# Shaping a nanobody against a cupin domain protein

The target was a cupin type-2 domain-containing protein from an Acidimicrobiaceae bacterium.

Target sequence: MSRTEFDRIRTEGGYDEPYVVDFAVRGNPEMHAHPFDAVLLMTSGEFTLKFESNEQQMRAGDLCMVEAGTLHAEVCNAGEAIAIAAARPVSS

Starting nanobody, numbered sequentially: QVQLVESGGGSVQAGGSLRLSCAASGTISSIAYMGWFRQAPGKEREGVAALFRKYEAPYYADSVKGRFTVSLDNAKNTVYLQMNSLKPEDTALYYCAAVVDPFANAMRASDYDYWGQGTQVTVSA

Here is the predicted structure of the unmutated complex.
């Protein structure tokens, strides 16, 4: 997926301005949840996004959406896992 | 930039209570998390409690759950740490910290960008 398509999804979905995130640094390998909705587009490297009952390998070009309150973990064994990521407040 | 000023530290007997305050100033509208960290002599700085500012959603270390409460006063741009049932193990230098990146780990010191000077908490047996 391109950056342009990601920005369309982000803007139309009401997501805030994105951040550059390296999950090799920022990743939390323990199960956790955020109080906000997230969308991310991988631009370099890879990591494993684990959910309670499944997992998803994230590589450059992959997009993922994680709803607020969803338990997940980020496991990165690579030297980098760069994404552009945006948060959206939960309105109700 | 963000400036953080802690207050409220001191000495107390085990079982006592203290309330720490951290006043934030500067570009505070950009803050995603505000957190409390502590460092005892010879130990690494560890996360104690944190708050996702926008929803005031709290995070706690297992060692303080049920004893400590983090809260925010938006009108004063001040985060508090209410510490009850204090133990000698809680003795440390307590730091207030802030980060603008909502994808930071709320409980990991290395993810935070702005730091206060710290306030000492001493709990006697």
């Amino acid at each position: 997926m391109s950056r342009t398509e990601f920005d369309r999804i982000r803007t139309e979905g009401g997501y805030d301005e994105p951040y550059v995130v390296d999950f090799a640094v920022r990743g939390n390998p323990e199960m956790h949840a955020h109080p906000f909705d997230a969308v991310l587009l991988m631009t370099s490297g890879e990591f494993t996004l684990k959910f309670e009952s499944n997992e998803q390998q994230m590589r450059a070009g992959d997009l993922c959406m994680v709803e607020a309150g969803t338990l997940h973990a980020e496991v990165c064994n690579a030297g980098e896992a760069i994404a552009i990521a945006a948060a959206r407040p939960v309105s109700s | 930039q963000v400036q953080l000023v802690e207050s409220g530290g001191g000495s107390v007997q085990a079982g006592g209570s203290l309330r720490l305050s951290c006043a934030a100033s500067g570009t505070i509208s950009s803050i995603a998390y505000m957190g409390w960290f502590r460092q005892a002599p010879g130990k690494e700085r560890e996360g104690v409690a944190a708050l996702f500012r926008k929803y005031e959603a709290p995070y706690y270390a297992d060692s303080v759950k049920g004893r400590f409460t983090v809260s925010l006063d938006n009108a004063k741009n001040t985060v508090y740490l209410q510490m009850n049932s204090l133990k000698p193990e809680d003795t440390a230098l307590y730091y207030c910290a802030a980060v603008v990146d909502p994808f930071a780990n709320a409980m990991r010191a290395s993810d935070y960008d702005y730091w206060g000077q710290g306030t000492q908490v001493t709990v006697s047996a």

All structures and changes in binding described here came from computation, not measurement.

## The hydrophobic core

The first variant changed phenylalanine 52 to aspartate in CDR2, and proline 102 to tryptophan, phenylalanine 103 to glycine and asparagine 105 to histidine in CDR3. Predicted affinity fell sharply. Binder Phe103 had rested against target Val21, Phe36, Ala38 and Ala85 to Ala87, with binder Phe52 and Pro102 also meeting Phe36. No reliable pose emerged, but removing two rings from this nonpolar surface was a likely cost.

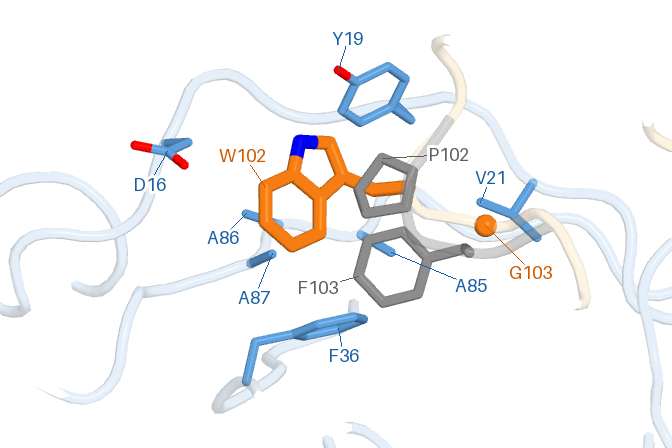
Phenylalanine 103 to glycine and proline 102 to tryptophan, overlaid on the earlier pose near target Tyr19 and Phe36, with old side chains gray, new ones orange and target residues blue. Only one of the repeated predictions is pictured each time, with dashes for its possible hydrogen bonds; the text counts only contacts that most of the models share.

Phenylalanine 52 to aspartate and phenylalanine 103 to glycine were next combined with lysine 54 to arginine and proline 102 to arginine. This variant ranked far lower and could not be placed with confidence. Arginine might have preserved the salt bridge from binder Lys54 to target Asp16, but both rings were again missing, and a charge replaced the proline that had met target Tyr19 and Phe36.

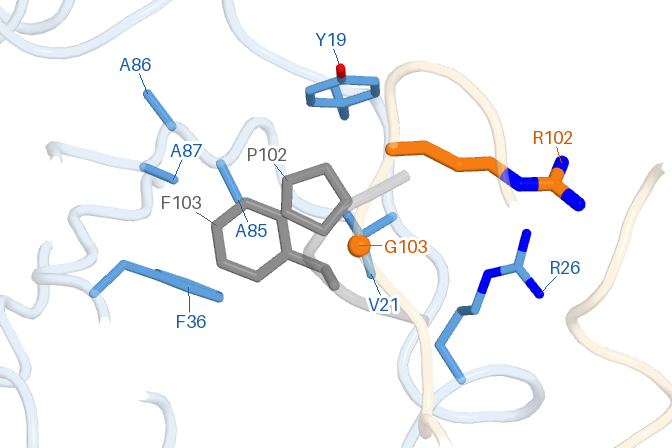
Phenylalanine 103 to glycine and proline 102 to arginine, overlaid on the earlier pose near target Tyr19, Val21 and Phe36.

Swapping phenylalanine 52 to asparagine, proline 102 to alanine, alanine 104 to proline and aspartate 111 to asparagine was predicted to be strongly deleterious. Keeping binder Phe103 was not enough to secure a pose. The swaps reduced the nonpolar surface available to target Phe36 and removed a charge that had paired with target Arg26; either could have mattered.

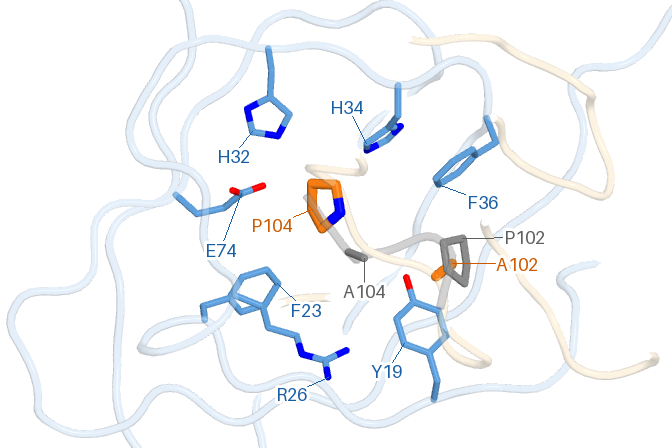
Proline 102 to alanine and alanine 104 to proline, with target Tyr19, Arg26 and Phe36.

A variant carrying tyrosine 59 to aspartate, proline 102 to valine and phenylalanine 103 to leucine was far inferior by the score. Binder Tyr59 had only grazed the target loop from Ala33 to Pro35. Both CDR3 replacements remained nonpolar, hinting that shape mattered there, although the new charge and the lack of a dependable pose left the cause open.

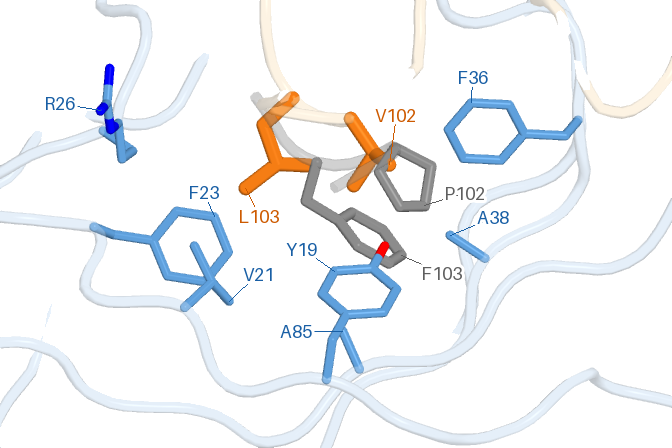
Phenylalanine 103 to leucine and proline 102 to valine, with target Tyr19, Val21 and Phe36.

## The flanks at target Pro89 and Arg26

With isoleucine 28 to threonine, tyrosine 55 to threonine and aspartate 111 to glutamate, predicted affinity rose, and this variant replaced the starting design as the incumbent. Binder position 28, in CDR1, made no lasting contact in either form. In CDR2, Thr55 gave up the tyrosine's packing against target Pro35 and Pro89. Binder Glu111 kept the salt bridge to target Arg26, which gained a hydrogen bond to the binder's Phe103 backbone, while binder Arg108 lost its bonds to the target backbone.

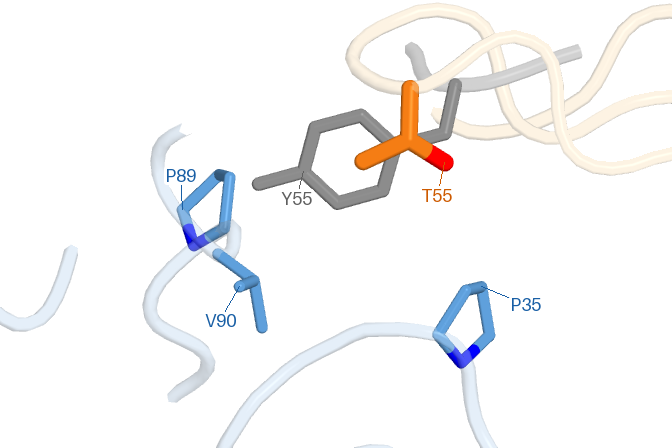
Tyrosine 55 to threonine, with target Pro35, Pro89 and Val90.

The lone reversal of threonine 55 to tyrosine ranked lower than the incumbent. The ring lay against target Pro35, Pro89 and Val90 and recovered a hydrogen bond to the Val90 backbone. Threonine was thus preferred in this setting, for a reason the contacts did not reveal.

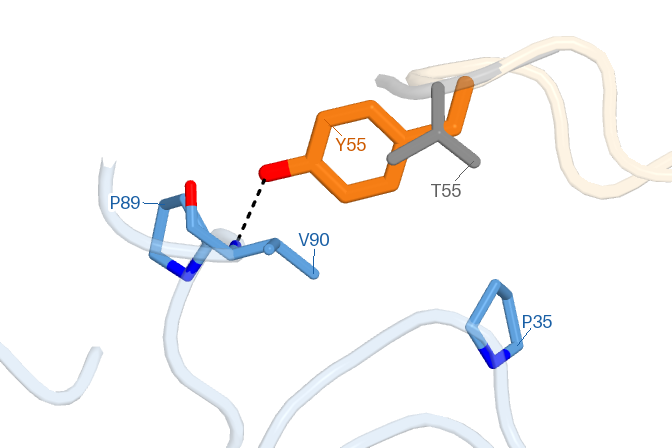
Threonine 55 to tyrosine, with target Pro35, Pro89 and Val90.

Changing aspartate 101 to asparagine lowered predicted affinity. The similarly sized amide still met target Tyr19, but the salt bridge to target Arg26 disappeared, as did the bond between that arginine and the binder's Phe103 backbone. The swap apparently removed a useful charge and offered nothing in return.

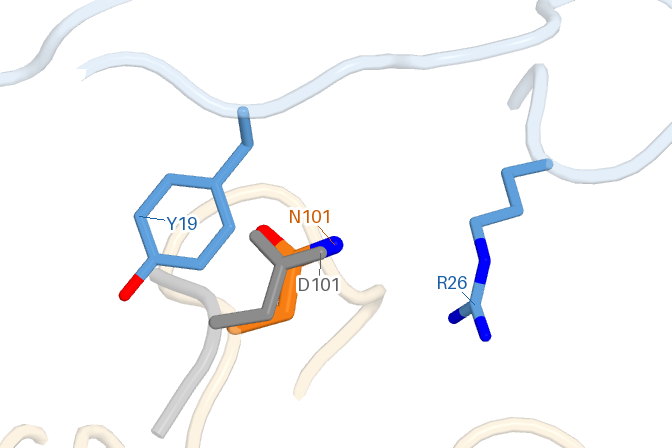
Aspartate 101 to asparagine, with target Tyr19 and Arg26.

The next variant combined threonine 55 to tyrosine, aspartate 101 to phenylalanine, alanine 104 to isoleucine and arginine 108 to aspartate. It was superior by the score and became the incumbent. Binder Phe101 packed against both target Tyr19 and Arg26, plausibly compensating for the lost salt bridge, since a ring can lie along an arginine. The binder's Ile104 backbone hydrogen-bonded to target His34, and binder Asp108 to target Asn28.

Binder Tyr55 now sat differently, against target Phe36, Arg88 and Pro89, with hydrogen bonds to Asp16 and the Ala87 backbone. Its value may therefore have depended on the accompanying swaps, though none could be credited alone.

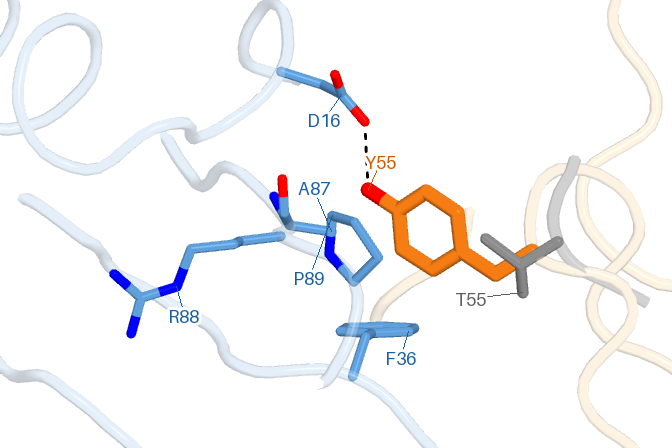
Threonine 55 to tyrosine near target Asp16, Phe36 and Arg88, with the old binder overlaid on the new pose.

## CDR2 and CDR3 around target Tyr19 and Phe36

Together, phenylalanine 52 to leucine, tyrosine 55 to phenylalanine, phenylalanine 103 to tryptophan and asparagine 105 to arginine ranked far lower. Without a trustworthy pose, explanations were tentative. Binder position 55 lost its hydrogen-bonding hydroxyl, tryptophan may have crowded the target's alanine-rich patch, and arginine may have fitted poorly where binder Asn105 had met target Asn28 and His32.

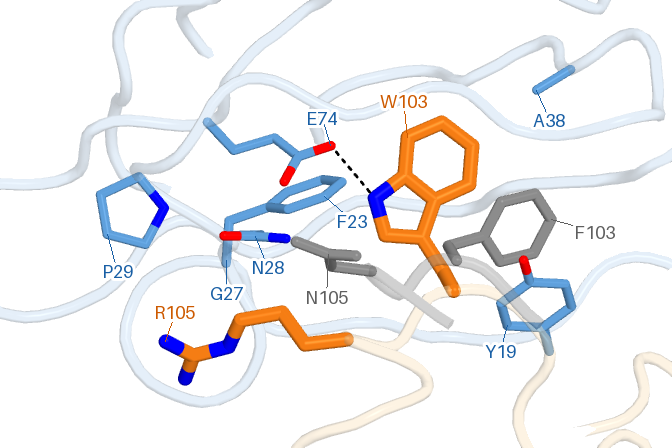
Phenylalanine 103 to tryptophan and asparagine 105 to arginine, with target Tyr19, Asn28 and Ala38.

After swaps of lysine 54 to arginine, phenylalanine 103 to tryptophan and isoleucine 104 to serine, predicted affinity dropped steeply, and the pose was again uncertain. In principle, arginine could still pair with target Asp16, and serine could keep the backbone bond to target His34. Suspicion therefore fell on the bulky tryptophan, shared with the preceding variant but not tested alone.

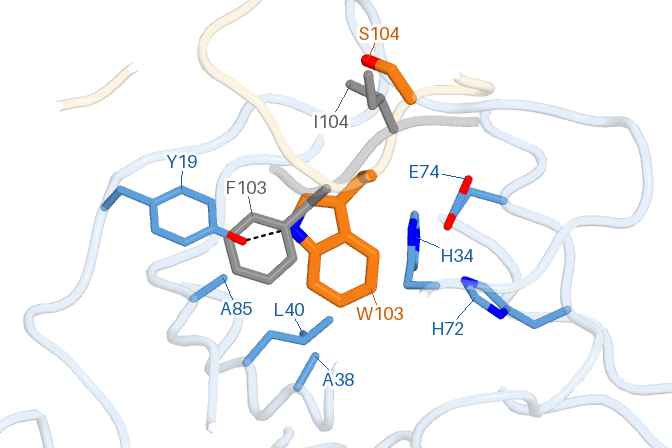
Phenylalanine 103 to tryptophan and isoleucine 104 to serine, with target Tyr19, His34 and Ala38.

The combination of glutamate 56 to glycine, phenylalanine 101 to aspartate, aspartate 108 to arginine and glutamate 111 to aspartate was markedly inferior by the score. Binder Asp101 only brushed target Tyr19 and Arg26, so the ring's packing vanished without the earlier salt bridge returning. Binder positions 108 and 111 both lost hydrogen bonds to target Asn28, and binder Tyr55 lost its bond to target Asp16. These losses probably outweighed the bonds that binder Arg108 regained with the target backbone. Position 56 had no persistent contact either way.

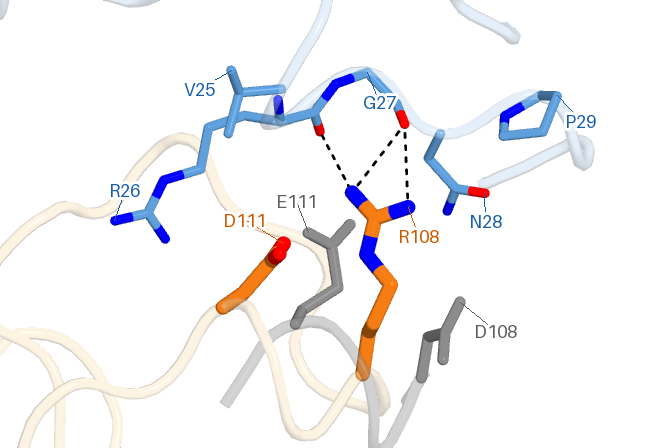
Aspartate 108 to arginine and glutamate 111 to aspartate, with target Arg26, Gly27 and Asn28.

Valine 100 to isoleucine was predicted to be roughly neutral and was not kept. Both side chains merely skimmed target Tyr19, so the extra carbon seemingly found little to engage. Binder Phe103 lost contact with target His34 at no evident cost.

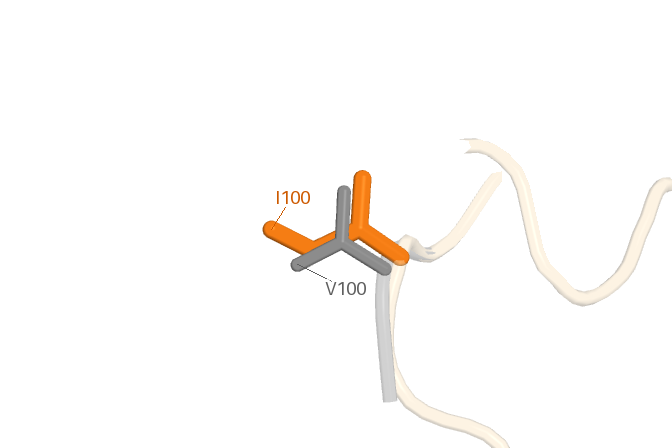
Valine 100 to isoleucine, with no target residue near enough to draw.

A variant with tyrosine 55 to glutamine, phenylalanine 103 to glutamine and aspartate 108 to leucine ranked far below the incumbent and yielded no convincing pose. Flexible amides replaced two rings that had met target Phe36, while leucine's side chain could not hydrogen-bond to target Asn28. Polarity was probably mismatched in both regions.

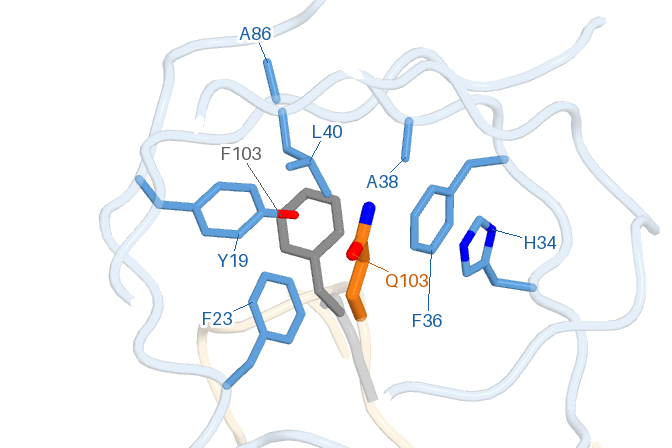
Phenylalanine 103 to glutamine, with target Tyr19, Phe36 and Ala38.

## The target loop from Ala33 to Pro35

The single swap of tyrosine 59 to leucine raised predicted affinity greatly and gave a new incumbent. By this stage, the CDR2 tyrosine had been packing against target Pro35 and hydrogen-bonding to the target's Ala33 backbone. Leucine kept only the packing. Binder Tyr33, in CDR1, took over from binder Phe52 against that proline, while binder Phe103 lost contact with target His34 and Ala38. A smaller aliphatic side chain may have let the loop settle more comfortably, more than repaying the lost bond.

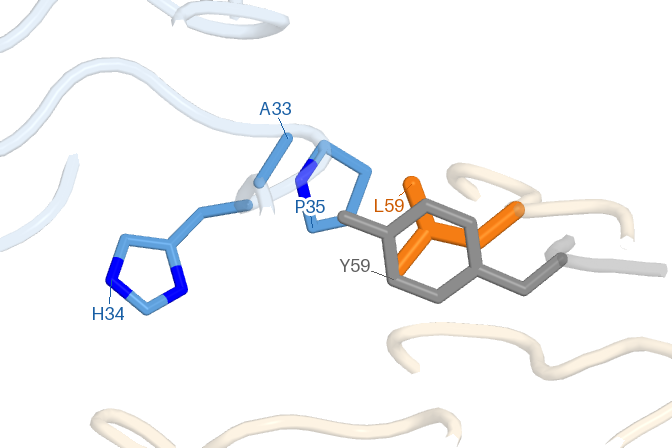
Tyrosine 59 to leucine, with target Ala33, His34 and Pro35.

Leucine 59 to tryptophan was inferior by the score. The larger ring reached target Ala33 and Gly69 as well as Pro35. Elsewhere, binder Phe103 traded target Val21 for Ala38, and binder Ile104 lost its packing against target Arg26. Like tyrosine, tryptophan made additional local contacts but may have seated the rest of the binder less well.

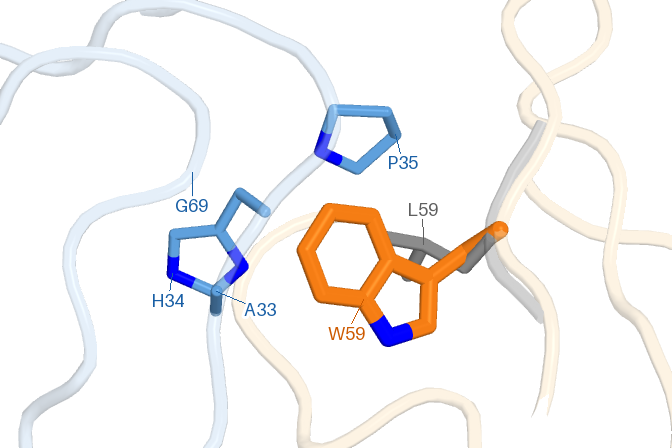
Leucine 59 to tryptophan, with target Ala33, Pro35 and Gly69.

Shortening isoleucine 104 to valine left predicted affinity essentially unchanged, and the incumbent stayed. Valine no longer packed against target Arg26 but retained the backbone hydrogen bond to target His34, suggesting that the extra side-chain contact contributed little.

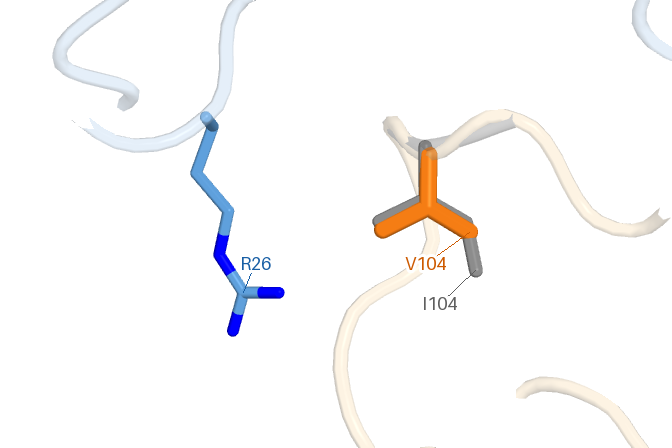
Isoleucine 104 to valine, with target Arg26.

## The whole interface

The best design overall was the variant that introduced Leu59. It also carried Thr28, Phe101, Ile104, Asp108 and Glu111, with the original Tyr55 restored. It ranked far higher than the starting nanobody, and its interface was predicted with confidence.

Final sequence: QVQLVESGGGSVQAGGSLRLSCAASGTTSSIAYMGWFRQAPGKEREGVAALFRKYEAPLYADSVKGRFTVSLDNAKNTVYLQMNSLKPEDTALYYCAAVVFPFINAMDASEYDYWGQGTQVTVSA

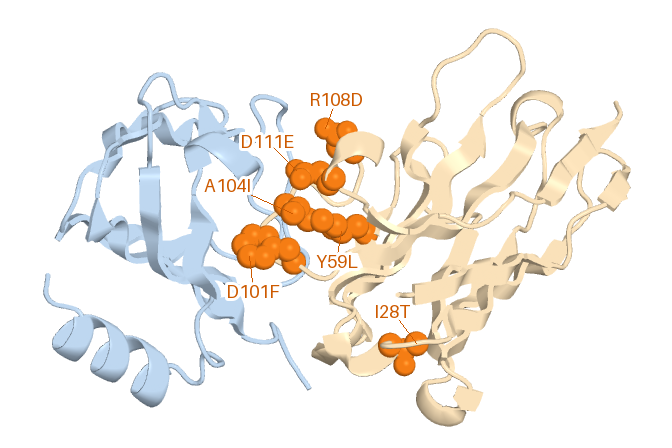
The final complex, with the target pale blue, the binder pale orange and side chains that differ from the start as orange spheres.

The predictions favored a nonpolar core of binder Phe52, Phe101, Pro102 and Phe103 over target Tyr19, Val21, Phe36 and Ala85 to Ala87. Beside target Pro35, they preferred leucine at binder position 59 to either aromatic residue tried. Around this core, the favored design paired binder Lys54 and Tyr55 with target Asp16, and acidic binder residues 108 and 111 with the target's Arg26 and Asn28 region. Binder positions 100 and 104 accepted either valine or isoleucine.

The predictions disfavored removing the charge at binder position 101 without adding packing. Every variant that altered binder Phe52, Pro102 or Phe103 ranked far lower, so these appeared safest left intact, although none was changed alone. Added contacts were by themselves a poor guide, as larger rings at binder positions 55 and 59 touched more of the target yet ranked lower in single-swap comparisons.